The surface this nanobody covers is made mostly of beta strands, together with the nearby start of the target chain. The target is 2-isopropylmalate synthase from Enterobacteriaceae, possibly just one domain of it.

Target sequence: MARIKTAPRQLLDYRTESQADGSLQLWARIQTQDGVITLQGKGNGLLSAAADAIKSRFALTLSIEDYHEHTLGRHSESRSAAYIRCIFRQGASHWGTGIDNDVSRASLQALLNALPVG

Starting nanobody: QVQLVESGGGLVQPGGRLRLSCAASGFTDPILIMQWYRQSPGTERELVAAIPVEEGITDYGDSVKGRFTISRDNAKTTVYLEMNSLKPEDTATYYCSALDDLGEYWGRGTQVTVSS

The two are predicted to dock like this:
Amino acid sequence: MARIKTAPRQLLDYRTESQADGSLQLWARIQTQDGVITLQGKGNGLLSAAADAIKSRFALTLSIEDYHEHTLGRHSESRSAAYIRCIFRQGASHWGTGIDNDVSRASLQALLNALPVG
Amino acid sequence: QVQLVESGGGLVQPGGRLRLSCAASGFTDPILIMQWYRQSPGTERELVAAIPVEEGITDYGDSVKGRFTISRDNAKTTVYLEMNSLKPEDTATYYCSALDDLGEYWGRGTQVTVSS
């Protein structure tokens, strides 16, 4: 059975700043079906700041329960694969995956891909 | 062409066992996670089990934990679901799903019916 391959939320770029209290501020630009949006969030690390941004922008309840990464490819090119499992309201669980040359970008994309469609 | 083919469903008595298989083929990108979902008429699909490709960390729905086991044949890109202590509440169409970095792919499903 064929399924339409879609990336409803694609990371364009992001930046971070360390705060005086040791927390991390995140800004990320995301391509969506309706255009480019900006997310802002704060946390004790990249993924927690991203989760905070997602909760705020999409009004979601979520927690990151699992994170894994490894290198893909060999010899001449390598990329990072990231896997993130999120738990949502009522205990619903979904994995998201991402691949990028930059592991941070792979992780952020995996988080976006773990979100409910729609 | 990407295909996910489930097999192994059927009719079984309460307390019985079944083993489902899902064979994946036609993928051009790496499969990162393989999963089983199930759906009864009038309900939404629910996660039964998931297994990431890198490693043995497995995930189970609360209602099947301890009774079902997901595993993978590394040589053939096949995922299995061992179903033990089956209950009438496990009656559903079981769907195989695979995730790559581009999206989710679904099989056609296999029926499991648990009845006296």

Numbering runs sequentially along each chain rather than following an antibody scheme. At the outset, the binder's CDR1 loop lies on target Y83, W95, T97 and I99, while CDR2 meets H68, H70, R85 and S93. CDR3 spans target H94 to I99 and reaches R3 and K5.

All structures and outcomes here are computed, with each verdict coming from a model's rating of the interface rather than an experiment. Every change is made to the binder, and each trial builds on and is compared with the best design so far.

## Trial 1: position 101

What does D101E, a longer acid in CDR3, do to the starting design?

Prediction: The variant scores below the start. Binder D101 packs on target I99, but with glutamate the model cannot settle on a binding position, leaving no new contacts to explain the drop. D101 stays.

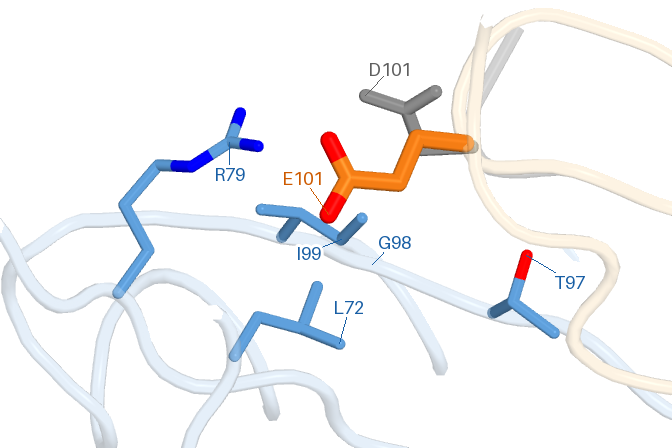
D101E overlaid on the earlier pose near target R79 and I99, with the old side chain gray, the new one orange and target residues blue. Throughout, dashed lines are the polar contacts of just the one model drawn; the discussion ignores those that don't recur across predictions.

## Trial 2: position 99

How does L99Q, a polar replacement in CDR3, fare?

Prediction: The modelled interface improves, and Q99 is carried forward. Leucine only packs on target W95 and T97. Glutamine hydrogen-bonds to the backbone of both, bonds further with T97 and packs on G96 and T97. Its amide can donate and accept hydrogen bonds, which probably suits the exposed backbone of this strand. Binder Q35, L47 and D59 also gain contact with target W95, although D100 loses its bond to target T97.

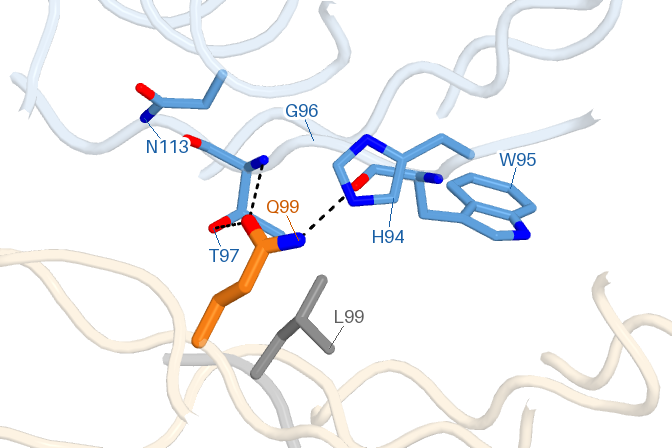
L99Q beside target W95, G96 and T97.

## Trial 3: positions 100, 104 and 105

What follows from combining D100Y, E104D and Y105E in CDR3?

Prediction: The modelled interaction gets weaker, so none is kept. Binder E104 hydrogen-bonds to target H94 and the T6 backbone, and Y105 packs on target K5. Their replacements only graze K5, and Y100 adds little. Binder Q99 also loses a bond to target T97. The loop appears to loosen, but no single change can be blamed.

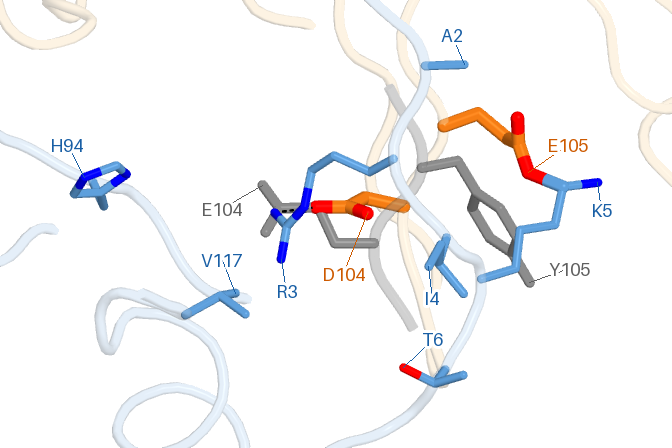
E104D and Y105E near target K5, T6 and H94.

## Trial 4: positions 32 and 100

What happens with L32I in CDR1 and D100E in CDR3?

Prediction: This pair scores below the best design so far and is dropped. The binder shifts, with residue 32 moving from target T97 to L72 and I99, while E100 finds no lasting partner. Packing on target H68 and H94 is lost elsewhere. Isoleucine's branch near the backbone may fit differently, though its effect is not isolated.

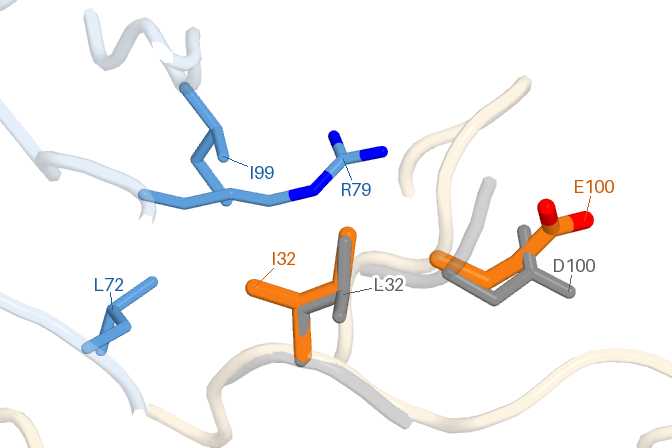
L32I and D100E near target L72, R79 and I99, with the old binder overlaid on the new pose.

## Trial 5: position 33

How does the interface respond to I33V in CDR1?

Prediction: The modelled interface deteriorates, and I33 stays. Isoleucine rests on target W95 and T97, whereas valine meets Y83 in a shifted pose. New contacts, including a salt bridge from binder D101 to target R79, come with lost packing on T97, W95 and H70. Valine may be too short to hold the original arrangement.

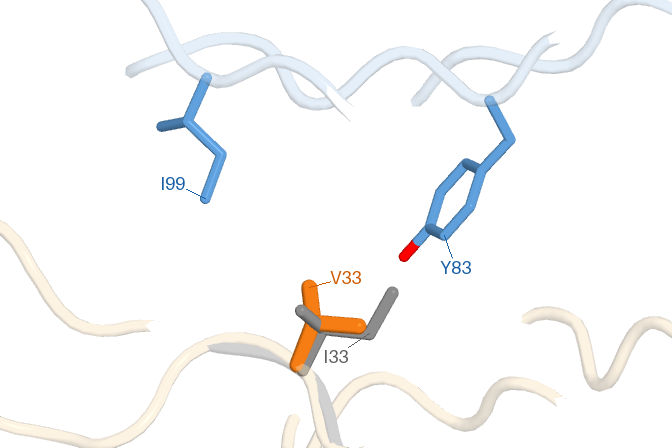
I33V near target Y83 and I99, with the old binder overlaid on the new pose.

## Trial 6: position 50

What is the effect of A50I in CDR2?

Prediction: It scores far below the best design so far. Binder A50 packs against target W95, and with isoleucine no reliable pose emerges. The space beside the tryptophan ring is probably too tight for so much added bulk. Alanine remains.

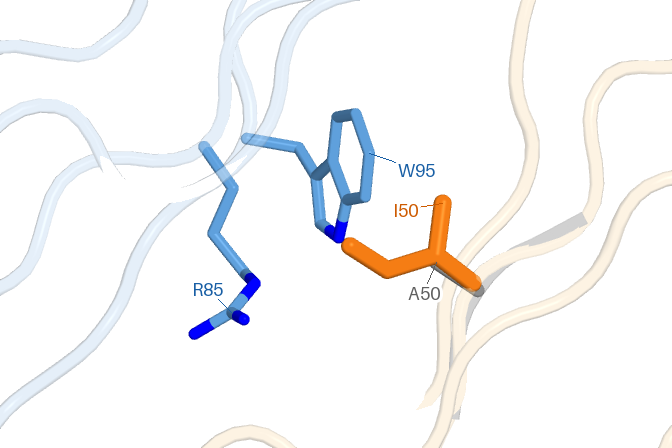
A50I overlaid on the earlier pose beside target R85 and W95.

## Trial 7: positions 35, 102 and 103

How do Q35I in CDR1 and L102D and G103D in CDR3 perform together?

Prediction: The modelled interaction gets much weaker, and all three are discarded. Binder Q35 packs on target W95, while L102 and G103 only brush target K5. The variant cannot be placed with confidence. Altered packing, added negative charge or the loss of a flexible glycine could each contribute.

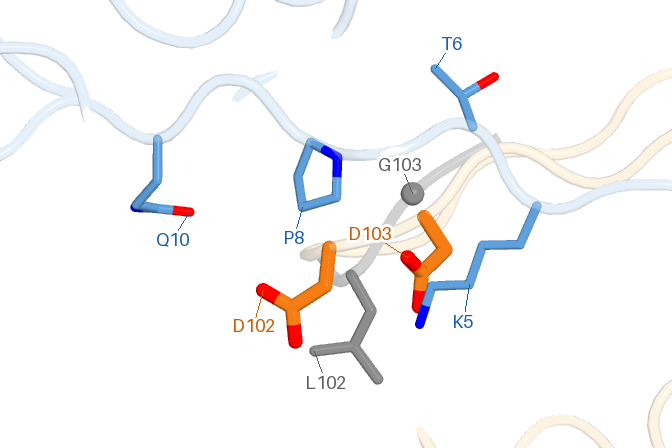
L102D and G103D overlaid on the earlier pose near target K5, T6 and P8.

## Trial 8: position 104

What does E104D do on its own?

Prediction: The modelled interface deteriorates, so E104 stays. Aspartate loses glutamate's hydrogen bond and packing with target H94, and the backbone pairing moves from target T6 to K5. The shorter acid apparently cannot reach the histidine, though that may not be the whole cause.

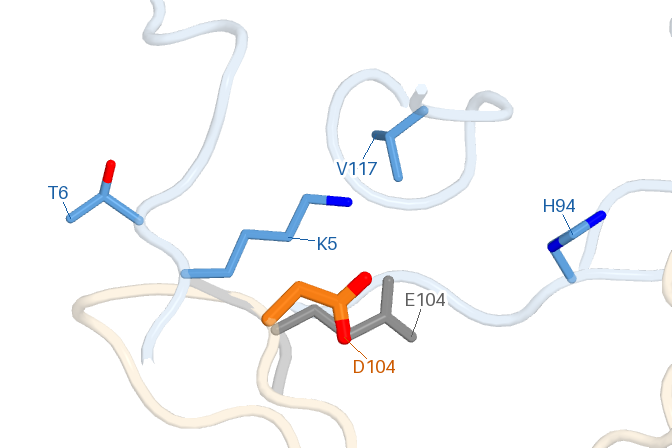
E104D near target K5, T6 and H94.

## Trial 9: positions 50, 54 and 99

Where do A50T and E54Y in CDR2, with Q99H in CDR3, leave the design?

Prediction: They score below the best design so far and are not kept. Binder T50 still packs on target W95, and Y54 touches L72 as well as H70. H99 packs on target W95 and T97 but makes none of glutamine's hydrogen bonds. That loss is a plausible cause, although the changes are not tested separately.

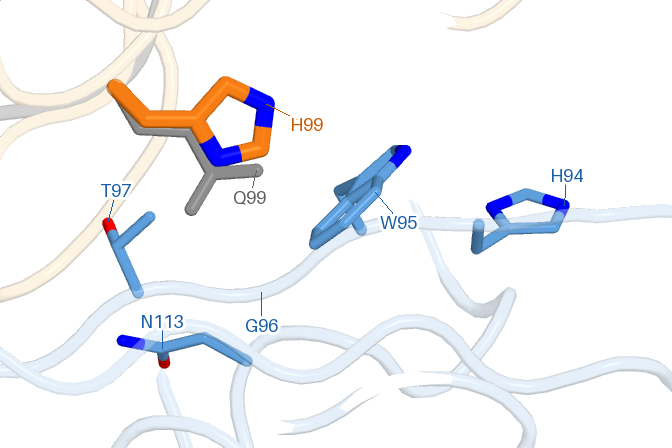
Q99H beside target W95, G96 and T97.

## Trial 10: positions 30 and 101

What comes of pairing P30I in CDR1 with D101E in CDR3?

Prediction: The modelled interaction gets much stronger, and both are carried forward. Proline has no lasting target contact, whereas I30 packs on target L72, a natural hydrophobic partner. Binder E101 keeps the packing on target I99 and adds a salt bridge with R79. D101E alone scores below the start in trial 1, so its effect seems to depend on context, perhaps I30 or Q99.

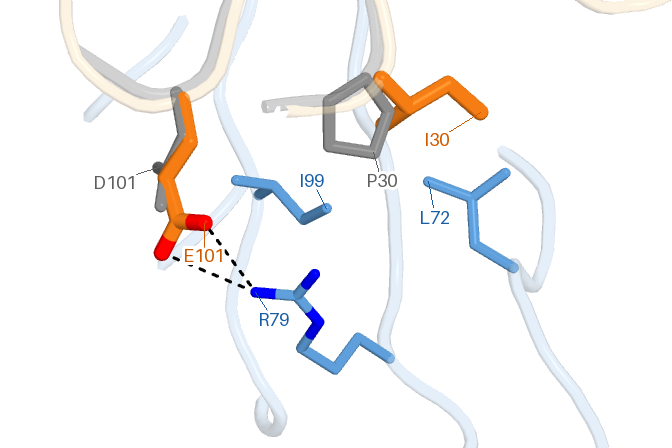
P30I and D101E beside target L72, R79 and I99.

## Trial 11: positions 54, 57 and 104

What is the result of E54D and I57E in CDR2, plus E104Y in CDR3?

Prediction: The modelled interface deteriorates sharply, and the set is dropped. Binder D54 gains a hydrogen bond to target H70, but E57 loses isoleucine's packing on H68. Y104 trades the bond to target H94 for packing on K5 and N113. A salt bridge from binder E44 to target R89 also disappears. The losses seem to outweigh the gains, in unknown shares.

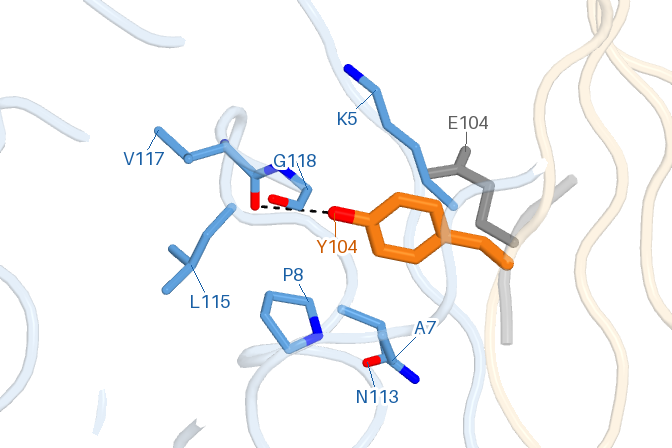
E104Y near target K5 and N113.

## Trial 12: positions 32 and 102

How does the design fare with L32A in CDR1 and L102H in CDR3?

Prediction: It scores below the best design so far, so both leucines stay. Binder L32 spans target T97 and I99, while alanine reaches only T97. Residue 102 makes glancing contact either way, and binder E44 again loses target R89. Reduced hydrophobic cover at 32 is a likely but unproven cause.

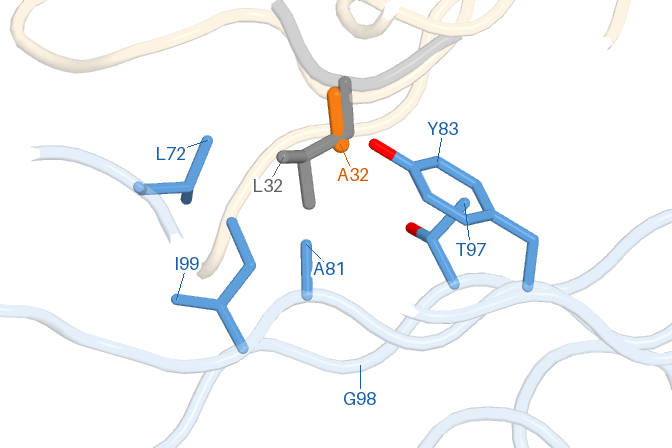
L32A near target Y83, T97 and I99.

## Trial 13: positions 33, 52 and 104

What happens when I33L, P52I and E104T change all three CDRs at once?

Prediction: The modelled interface improves, and all three are carried forward. Binder L33 keeps target W95 and T97, and I52 adds H68 to proline's contact with Y83. T104 gives up target H94 and pairs with the K5 backbone, while framework Y37 takes over bonding to H94. Binder V2 also pairs with the target A2 backbone. These gains may offset some lost packing on target W95, but the credit is shared.

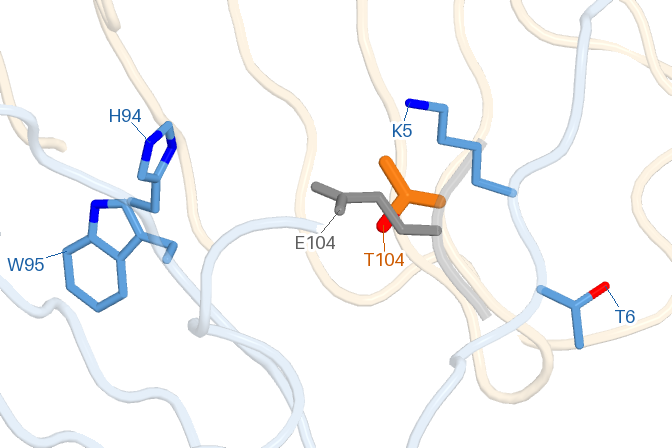
E104T near target K5, T6 and H94.

## Trial 14: position 55

What does E55T in CDR2 do?

Prediction: It scores about level with the best design so far and is not adopted. Both side chains pack on target H70, suggesting that this contact does not need a negative charge.

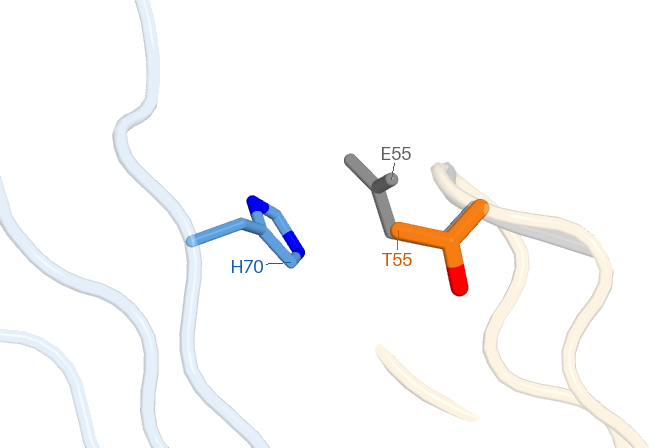
E55T beside target H70.

## Trial 15: position 33

How does an aromatic ring fare in CDR1, with L33F?

Prediction: The modelled interaction gets much weaker, and L33 stays. Phenylalanine keeps target W95 but exchanges T97 for Y83. Binder L32 also loses target T97, and Q99 loses its bond to the W95 backbone. The ring probably crowds its neighbours. Taken with I33V, this suggests a site sized for leucine or isoleucine.

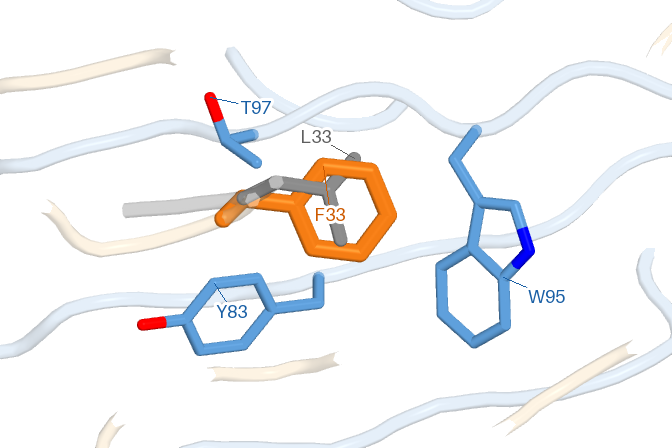
L33F among target Y83, W95 and T97.

## Trial 16: position 102

What is the effect of L102Q in CDR3?

Prediction: The modelled interface is essentially unchanged, and L102 remains. Leucine only skims target I4, T6 and A7, and glutamine skims I4. With so little contact, the position seems free to be polar.

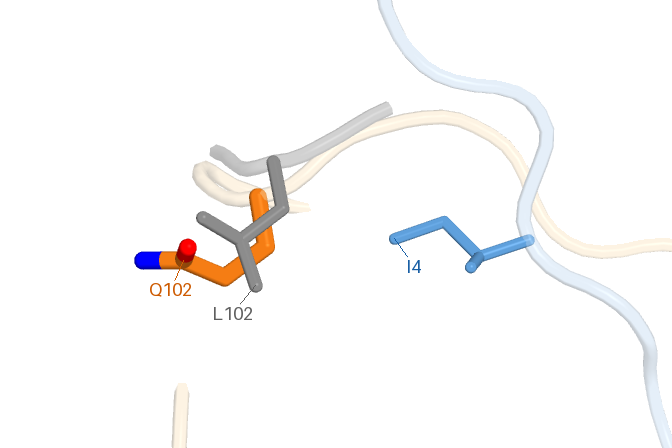
L102Q near target I4.

## Trial 17: position 54

What follows from removing a CDR2 side chain with E54G?

Prediction: The variant scores below the best design so far, so E54 stays. Glutamate packs on target H70, while glycine holds no contact, and backbone pairing near the start of the target rearranges. Lost packing or a more flexible loop could explain the decline.

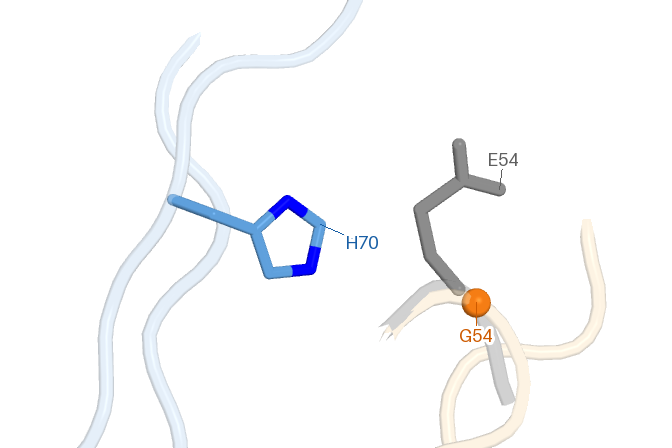
E54G beside target H70.

## Trial 18: position 101

How does E101Y in CDR3 compare?

Prediction: The modelled interaction is about as strong as before, and E101 is retained. Tyrosine loses the salt bridge with target R79 and only grazes I99. Binder D29 forms a bridge to R79 instead, which may compensate.

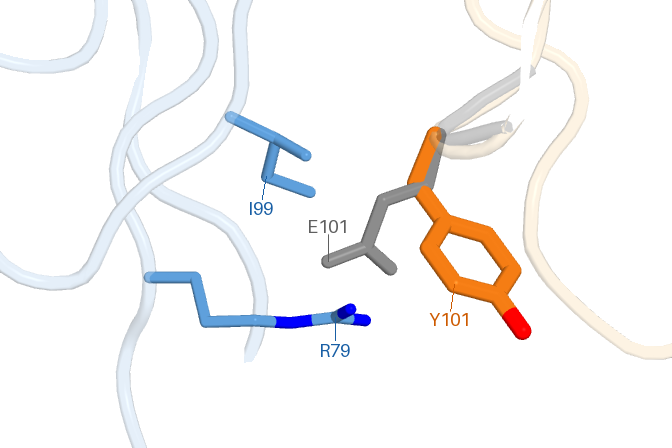
E101Y near target R79 and I99.

## Trial 19: positions 35 and 59

What do Q35W in CDR1 and D59V in CDR2 do together?

Prediction: The modelled interface deteriorates greatly, and neither is kept. Binder D59, though close to the like-charged target D66, forms a salt bridge with R85 and a hydrogen bond to W95. Valine can make neither and packs on target Y83 as the pose shifts. Residue 35 has only light contact before and after. Lost polar bonds or tryptophan's bulk could be responsible.

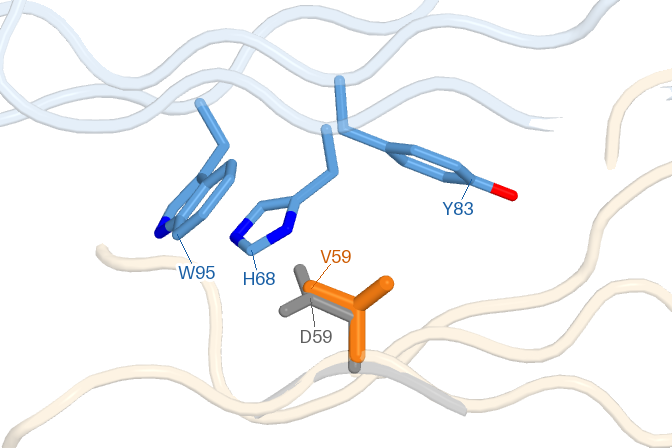
D59V near target H68, Y83 and W95, with the old binder overlaid on the new pose.

## What the predictions favor

The best design overall comes from trial 13 and scores far above the start. It carries P30I, I33L, P52I, L99Q, D101E and E104T.

Final nanobody: QVQLVESGGGLVQPGGRLRLSCAASGFTDIILLMQWYRQSPGTERELVAAIIVEEGITDYGDSVKGRFTISRDNAKTTVYLEMNSLKPEDTATYYCSAQDELGTYWGRGTQVTVSS

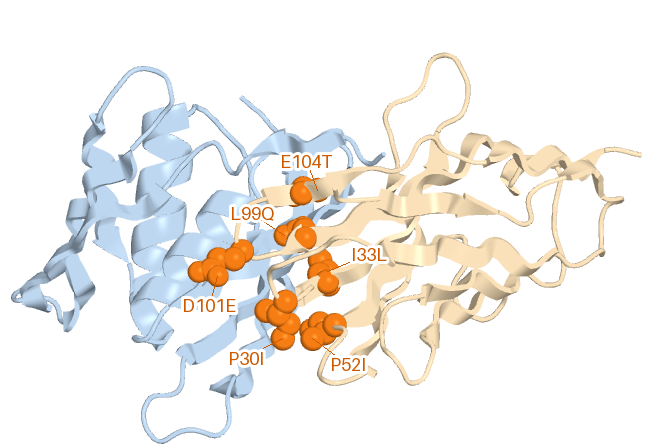
The final complex, with the target pale blue, the binder pale orange and side chains that differ from the start as orange spheres.

The predictions favor medium-sized aliphatic side chains at binder 32, 33, 52 and 57, covering target H68, Y83, W95, T97 and I99. Isoleucine at 30 arrives with a large gain, although its contact with target L72 is not evident in the final model.

The clearest polar preference is glutamine at binder 99, bonding to the target's W95 to T97 strand. The models also favor an acid at 59 facing target R85, an acid within reach of R79, and a side chain at 54 to pack on H70. Binder Y37 bonds to target H94, while V2, T104 and W106 pair with the backbone of target A2, K5 and R3, respectively. Positions 55 and 102 tolerate the polar replacements tried alone.

The predictions argue against valine or phenylalanine at binder 33, isoleucine at 50, glycine at 54 and aspartate at 104. Changes at 32, 35, 57 and 59 also warrant caution, though they fare poorly here only in combination with others.